An arginine on a loop of the target is held by both chains of the starting antibody, with a tyrosine against its side and a glutamate paired with its charge. The target is the GIY-YIG domain of UvrABC system protein C from Anaplasma phagocytophilum, and the binder is an Fv.

Target: SVPGVYKMFGTEDRLLYVGKAKDLKKRLSSYLSINRMSVNVYTMVKQIVRLEITVTENETEALLLEAKLIKSLKPKYNI

Starting design: VH: QVQLVQSGAEVKKPGSSVKVSCKASGGSFNSNILSWVRQAPGQGLEWMGGINPFNGTRNYAQKFQGRVTITADESTSTAYMELSSLRSEDTAVYYCARENDGPFGYSFEYWGRGTLVTVSS VL: DIQMTQSPSTLSASVGDRVTITCRASEGDDNDVAWYQQKPGKAPKLLIYKDTSLQSGVPSRFSGSRSGTEFTLTISSLQPDDFATYYCQQEEDGTYTFGGGTKVEIK

Backbone model:
């Protein structure tokens, strides 16, 4: 597993969501689960056309990077 | 602003059932998962189960599987929790709670005031 | 279901103290943790979600962190309004688990 931050982009490079994970592959796969699929998740997921991943050295760096990106970029679906 | 209004307190006998309602207002009823959480006197919070109105999925804590039924009526924006085969240990305050409005929150931003259910002979 | 072990069960502190409450998950899952405050006779109030995100209207003296399966709620300088019971909570694939709670009492 690798820690990191991911960005979900829609069309025209619109930033939809920024998240962090200890295991990026597992975290991204979990978003497709019917048990976790609210209308808000569904609405966002169907817009995704591209993912960007930034691997970090550890979970602490992922946390800090995620917070910085959310504050500075104000992604559409981060609350 | 989402508000959750629950039905009033109930007194029940062992072996009977109770059905508690939770009416939501001030937001989209079908956008987020609604759960039921109980708290016995002097005890902690215990998740019982929830319903996803978007896709109809229901999940229950293993402890309550077979005794709890959670349903929703989108036309009245009301969720229901029915607990059967009541025992004295089921005496508790029953809360409805709804998840945050954004994706991936998986936490309960909105809470009802609770419904006291007392089970006694 | 994931088990959440919360410690301590009771904590005595004075106004101004730095308070730390810990939850440990039974499995090394990557799922987010939330923290709640509850006062007697009231419904729980969400403080922290997604491990570290501060809920709107919650004072900045509250913060959350995680390391592996260990999660921490910190109150940097305890105020009179903060004497309450605190709960952690985790979600795993549509099911939820609360910790046993930590009662923060005046010393």
């Amino acid at each position: 597993s690798v820690p990191g931050v991911y960005k979900m982009f829609g069309t025209e490079d619109r930033l939809l969501y920024v998240g962090k994970a200890k295991d990026l592959k597992k975290r991204l796969s979990s978003y497709l689960s019917i048990n976790r699929m609210s209308v808000n998740v569904y609405t966002m997921v169907k817009q995704i056309v591209r993912l960007e991943i930034t691997v970090t050295e550890n979970e602490t760096e992922a946390l800090l990077l995620e917070a910085k990106l959310i504050k500075s970029l104000k992604p559409k679906y981060n609350i | 602003q989402v508000q959750l209004v629950q039905s009033g307190a109930e007194v029940k006998k062992p072996g009977s059932s109770v059905k508690v309602s939770c009416k939501a207002s001030g937001g989209s009823f079908n956008s987020n998962i609604l759960s039921w959480v109980r708290q016995a006197p002097g005890q902690g919070l215990e998740w019982m189960g929830g319903i996803n109105p978007f896709n109809g999925t229901r999940n229950y804590a293993q402890k309550f599987q077979g005794r709890v039924t959670i349903t929703a009526d989108e036309s009245t924006s009301t969720a229901y929790m029915e607990l059967s085969s009541l025992r004295s240990e089921d005496t508790a305050v029953y809360y409805c709670a709804r998840e945050n409005d954004g994706p991936f929150g998986y936490s309960f931003e909105y809470w009802g005031r609770g419904t006291l259910v007392t089970v006694s002979s | 279901d994931i088990q959440m072990t919360q410690s301590p069960s009771t904590l005595s502190a004075s106004v101004g103290d730095r308070v730390t409450i810990t939850c440990r998950a039974s499995e090394g899952d990557d799922n987010d943790v939330a923290w709640y405050q509850q006062k007697p006779g009231k419904a729980p109030k969400l403080l922290i979600y997604k491990d570290t995100s501060l809920q709107s209207g919650v004072p900045s003296r509250f913060s959350g962190s995680r390391s592996g399966t260990e999660f921490t709620l910190t109150i940097s300088s305890l105020q009179p309004d903060d004497f309450a019971t605190y709960y952690c909570q985790q979600e795993e694939d549509g099911t939820y688990t609360f910790g046993g709670g930590t009662k923060v009492e005046i010393k």

All structures and effects here come from computational prediction, not measurement. Binder residues carry VH or VL and are numbered sequentially along each chain; residues without a chain label are the target's.

Flag on the first mutant, VH N55D/D101S/Y106F with VL D51A: a large predicted affinity loss. No reliable pose emerges, so only the old contacts can guide us. VH N55 hydrogen-bonds to the I34 backbone, VH D101 uses its backbone to bond to N40, and VH Y106 lies against R36, the loop arginine. VL D51 forms a salt bridge with K20, which alanine cannot keep.

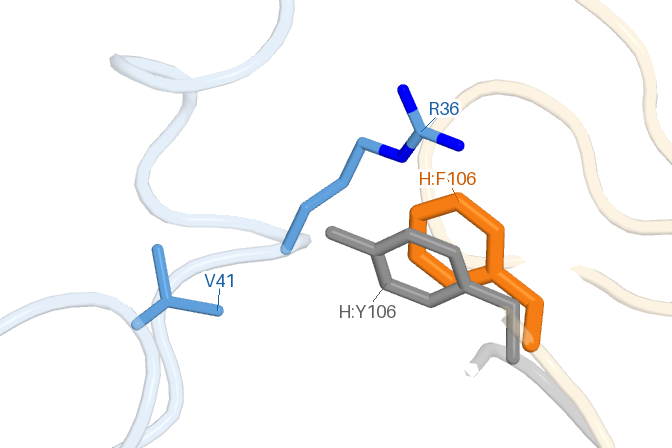
VH Y106F near R36 and V41, laid onto the earlier pose, with the old side chain gray, the new one orange and target residues blue. The close-ups each come from a single predicted structure, whose polar contacts are dashed; only those that persist from model to model count as bonds in the text.

With VH P103D/Y106W and VL D30R/D51F, the binder is expected to bind far less tightly, and its placement is again uncertain. Aspartate puts a charge where VH P103, in CDR-H3, rests on N40, V41 and Y77. Arginine replaces VL D30, which bonds to the backbone of K22 and D23, in an already positive neighborhood. Either could plausibly hurt.

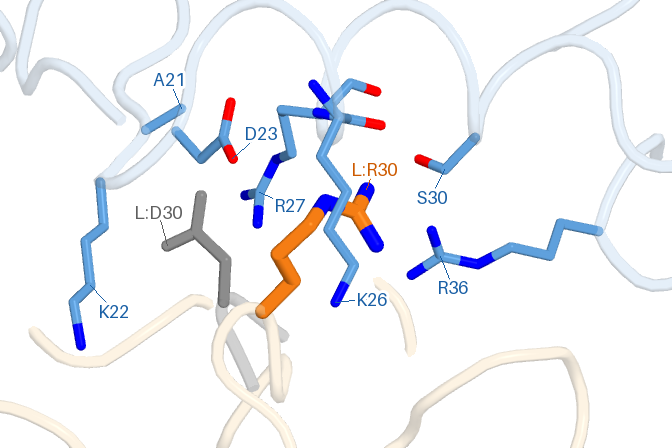
VL D30R, laid onto the earlier pose, near K22, D23, K26 and R27.

Flagging VH G102R/G105V with VL N31P: probably tighter than the starting design. None of the new side chains makes a firm contact, though VH R102 grazes Y77, N78 and I79. Elsewhere, VH P103 reaches M44, VH T57 meets I34 and VH N59 bonds to N35, while VL Y49 leaves I79. Removing glycines and adding proline may stiffen the loops in a useful shape. These mutations carry forward.

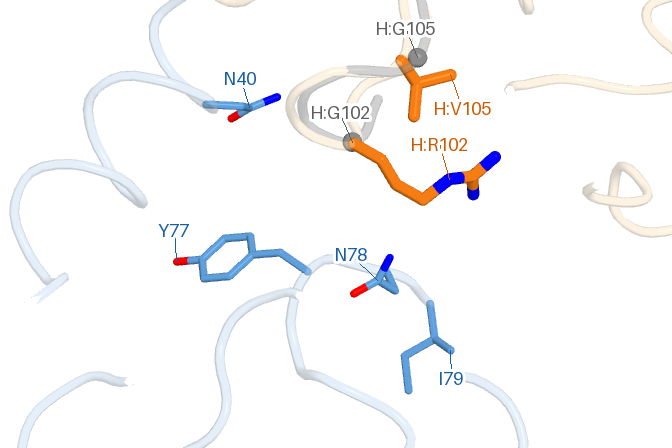
VH G102R/G105V, with N40, Y77, N78 and I79.

The way I see it, VH S31V/F104S with VL D30T/D51N is a large predicted loss against the best design so far. The model cannot settle on a pose. VH F104 normally fills a hydrophobic pocket of M8, Y17, Y31, V41 and M44, which a small, polar serine would leave largely empty. The VL mutations also remove the charges paired with R27 and K20.

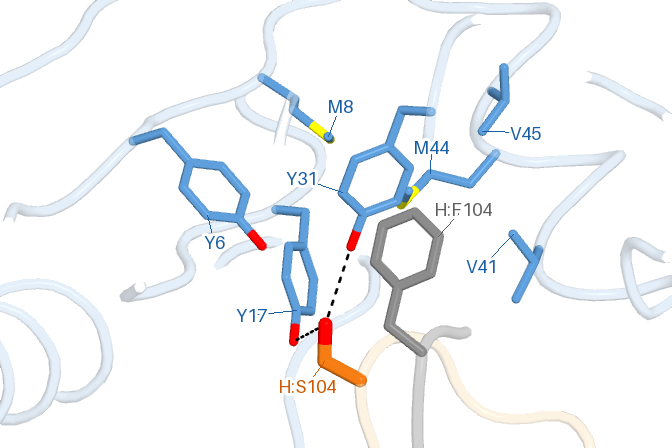
VH F104S among M8, Y17, Y31, V41 and M44.

In terms of predicted binding, VH N59V with VL Y49R/D51P/G94F is a long step backward, with no dependable structure. Valine cannot keep the VH N59 hydrogen bond to N35, and VL G94F adds bulk beside N35 and R36. Every mutant lacking VL D51 has fared badly, which suggests its salt bridge matters, although it never changes alone.

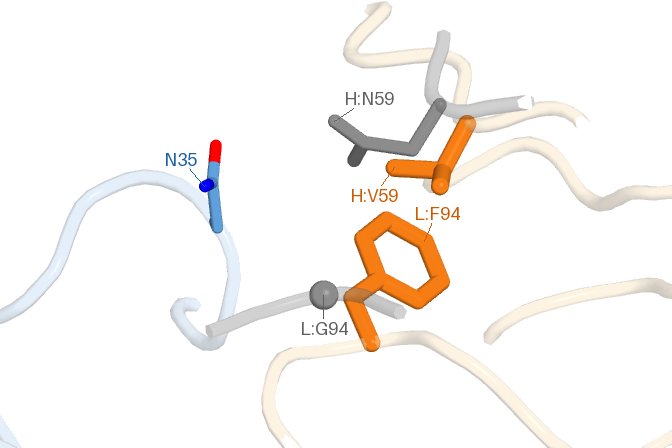
VL G94F and VH N59V near N35.

When VH N52L/N55S/R102K/Y106R is introduced, the predicted complex is much weaker and its geometry unresolved. The CDR-H2 asparagines, VH N52 and VH N55, bond to the backbone of M37 and I34. Leucine has no polar group to offer, and serine may be too short. VH Y106R also sets a positive charge against R36.

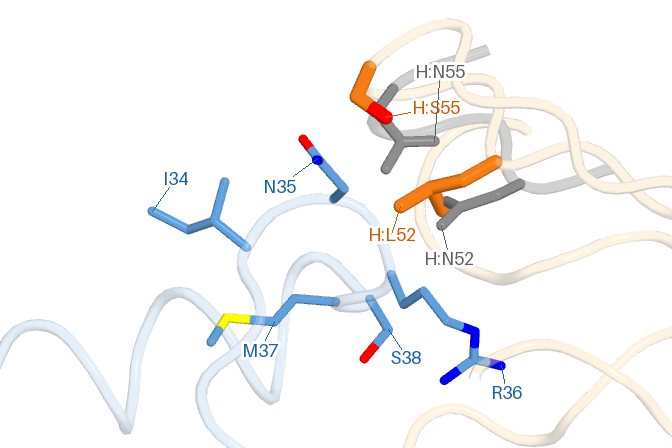
VH N52L/N55S beside the target loop from I34 to S38.

Flag on VL D30E/T52A/D93S: a predicted affinity loss. VL E30 keeps the aspartate's contacts with K22 and R27, and VL A52 still touches L63. The clearest local change is in CDR-L3, where VL S93 drops the hydrogen bonds to S33 and N35. That may be the cost, though VH F104 also slips away from M8.

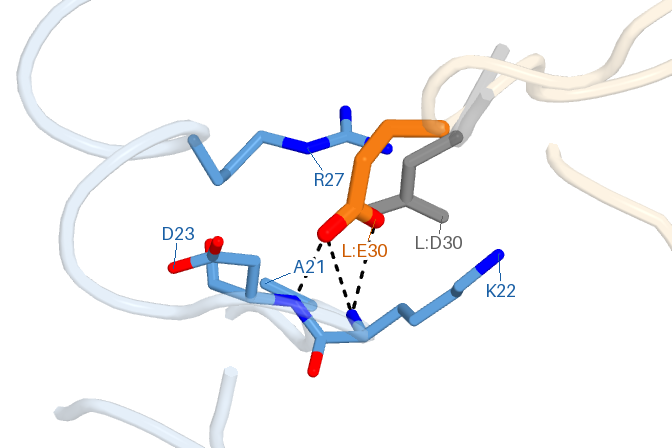
VL D30E with A21, K22, D23 and R27.

With VH N52H/F104W, the binder is expected to bind less tightly. Tryptophan keeps the pocket contacts and extends to V45. However, VH H52 loses the bond to the M37 backbone, and VH N55, VH T57 and VH N59 let go of I34 and N35. A fuller pocket apparently does not make up for a loosened CDR-H2, but tryptophan's own effect remains unknown.

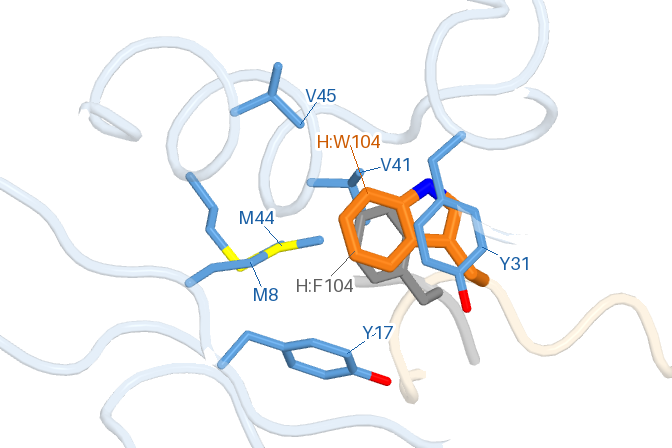
VH F104W among M8, Y17, Y31, V41, M44 and V45.

Flagging VH S31G/P103V: probably tighter than the best design so far. In CDR-H1, VH S31 only brushes the target, whereas glycine forms a backbone-to-backbone hydrogen bond with V39, perhaps because its flexibility allows a closer approach. Its neighbor VH N32 now meets S38. VH V103 keeps the proline's contacts and adds Y17. Both mutations are kept.

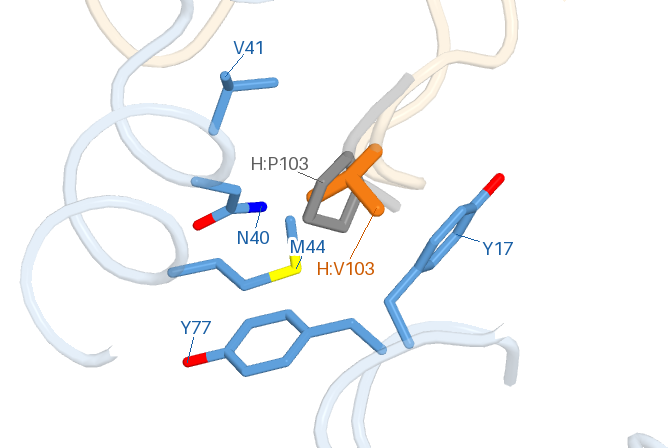
VH P103V with Y17, N40, V41, M44 and Y77.

The way I see it, VH N32Y is a predicted gain for binding. Asparagine rests on S38, while the larger tyrosine lies against V39 and N40, and VH E99 picks up a hydrogen bond to S38. The broad ring probably covers this helix surface better. As a lone mutation it can take the credit, and it joins the design.

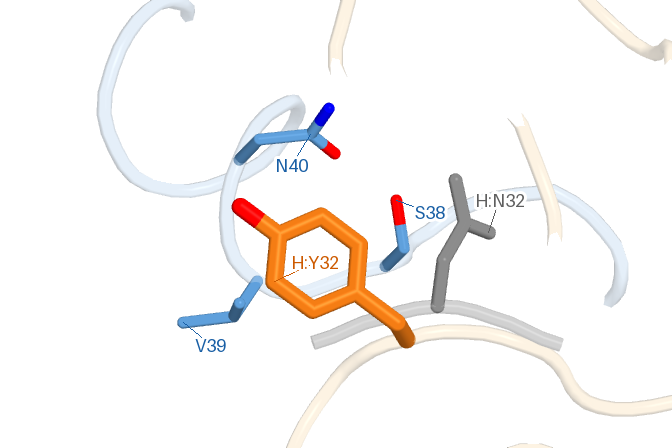
VH N32Y with S38, V39 and N40.

In terms of predicted binding, VH N30D/F54L/N100Q with VL E91P is a step backward. VH F54 spreads across M37, S38, V39 and Y42, which leucine hardly reaches. VL P91 trades the salt bridge with R36 for a backbone hydrogen bond. The other mutated positions have little contact before or after, making the lost ring and charge the likelier causes.

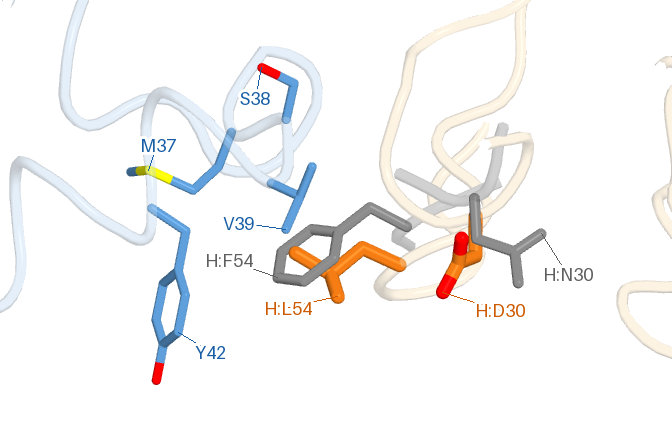
VH F54L/N30D near M37, S38, V39 and Y42.

When VH S28T/V103P is introduced, the modelled complex is about as tight as before, so the design stays unchanged. VH position 28 has no lasting contact either way. Proline gives up packing on Y17 and N40 but keeps V41, M44 and Y77, and VH I33 and VH N52 move onto S38. Either residue seems to suit VH position 103, hinting that VH S31G drove the earlier gain.

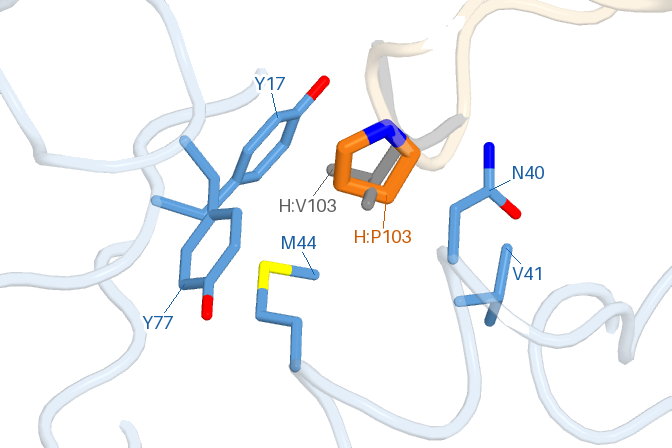
VH V103P with Y17, N40, V41, M44 and Y77.

Flag on VH G31E/E99P/V103L/F104Y: a large predicted affinity loss, with no trustworthy pose. Glutamate may disturb the close approach of VH G31 to V39, and proline removes the VH E99 bond to S38. Leucine and tyrosine enlarge both pocket residues at once, and tyrosine brings a hydroxyl into greasy surroundings. These effects cannot be separated.

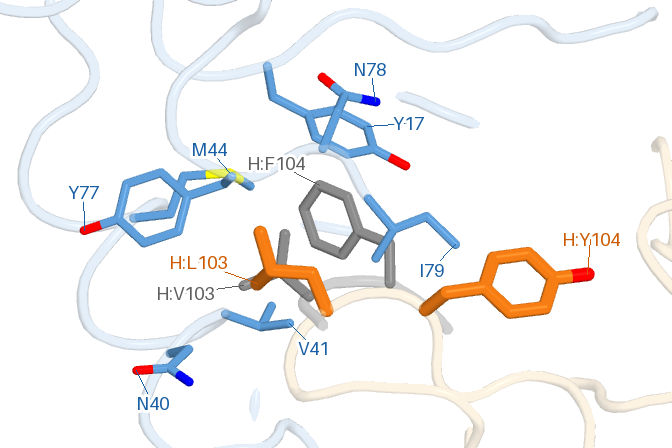
VH V103L/F104Y with Y17, N40, V41, M44 and Y77.

With VH Y106H and VL D29L/D32L/D93E, the binder is expected to bind much less tightly. VH H106 still lies on R36, and VL E93 still bonds to S33 and N35. In CDR-L1, though, the leucines erase the salt bridges from VL D29 to K22 and K26 and from VL D32 to R27. Packing VL L32 on R27 is probably a poor substitute for pairing its charge.

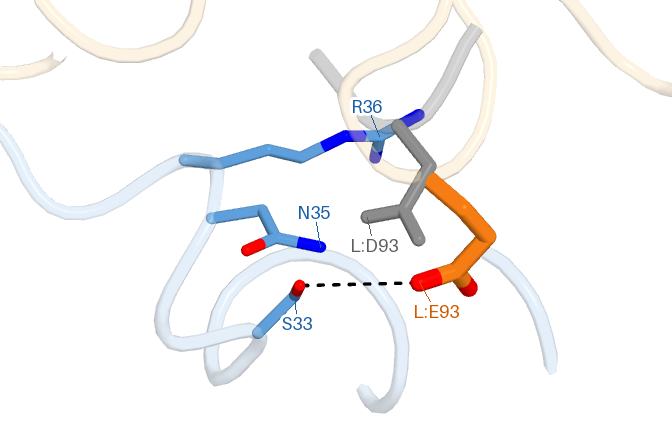
VL D93E with S33, N35 and R36.

Flagging VH F54Y/F104L with VL D30N/D93A: probably far looser than the best design so far. VH Y54 holds only V39, and VH L104 no longer reaches M8 or M44. Neutral VL N30 loses the salt bridge to R27 and the bond to the K22 backbone, while VL A93 releases S33 and N35. The weakening is spread across the interface.

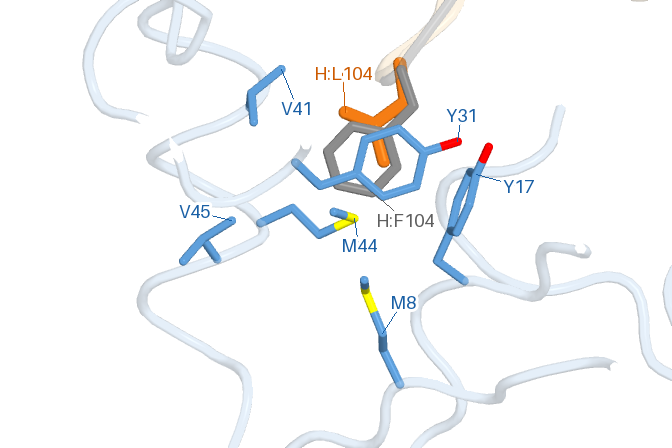
VH F104L among M8, Y17, Y31, V41, M44 and V45.

The way I see it, VH E99I/V103P with VL D29T/E92D is a predicted gain for binding, and it is adopted. The mutated positions do not explain why: VH I99 loses the bond to S38, VH P103 leaves Y17, VL T29 gives up its salt bridges, and VL D92 has no stable contact. The benefit may be indirect, since VH I33 meets S38, VH N52 bonds to the I34 backbone and the VH R102 backbone bonds to N40. VL D29 is evidently dispensable here, which shifts suspicion for the earlier leucine mutant toward VL D32L or its other companions.

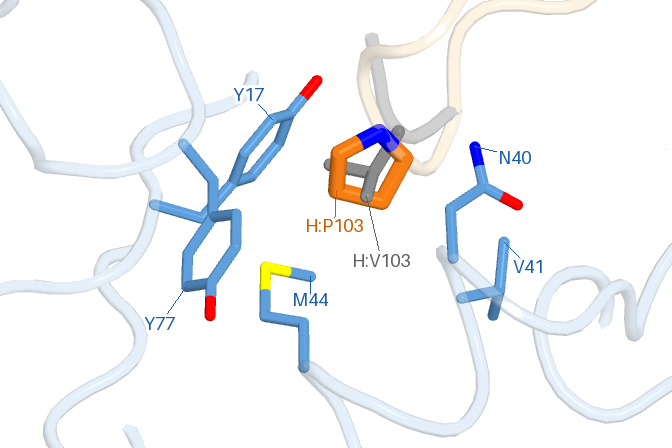
VH V103P with Y17, N40, V41, M44 and Y77.

This mutant is the best overall, with a confidently modelled interface and far tighter predicted binding than the start. It carries VH S31G/N32Y/E99I/G102R/G105V and VL D29T/N31P/E92D.

Final design: VH: QVQLVQSGAEVKKPGSSVKVSCKASGGSFNGYILSWVRQAPGQGLEWMGGINPFNGTRNYAQKFQGRVTITADESTSTAYMELSSLRSEDTAVYYCARINDRPFVYSFEYWGRGTLVTVSS VL: DIQMTQSPSTLSASVGDRVTITCRASEGTDPDVAWYQQKPGKAPKLLIYKDTSLQSGVPSRFSGSRSGTEFTLTISSLQPDDFATYYCQQEDDGTYTFGGGTKVEIK

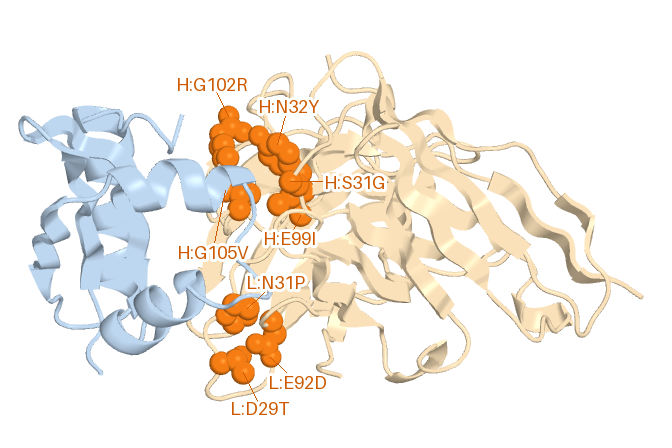
The final complex, with the target pale blue, the binder pale orange and side chains that differ from the start as orange spheres.

The predictions favor a hydrophobic center: phenylalanine at VH 104 in the pocket of M8, Y17, Y31, V41, M44 and V45, with a compact proline or valine at VH 103. Around V39 they favor glycine at VH 31, tyrosine at VH 32 and phenylalanine at VH 54. The loop from S33 to M37 suits short hydrogen-bonding side chains, namely asparagines at VH 52, 55 and 59 and aspartate at VL 93. The target's positive residues suit acidic partners: VL D30 and VL D32 for R27, VL D51 for K20, and VL E91 for R36 alongside VH Y106.

Most of these preferences rest on grouped mutations. With that caution, the predictions argue against shrinking the pocket phenylalanine or adding polarity around it, replacing the CDR-H2 asparagines, and neutralizing or reversing those acidic partners.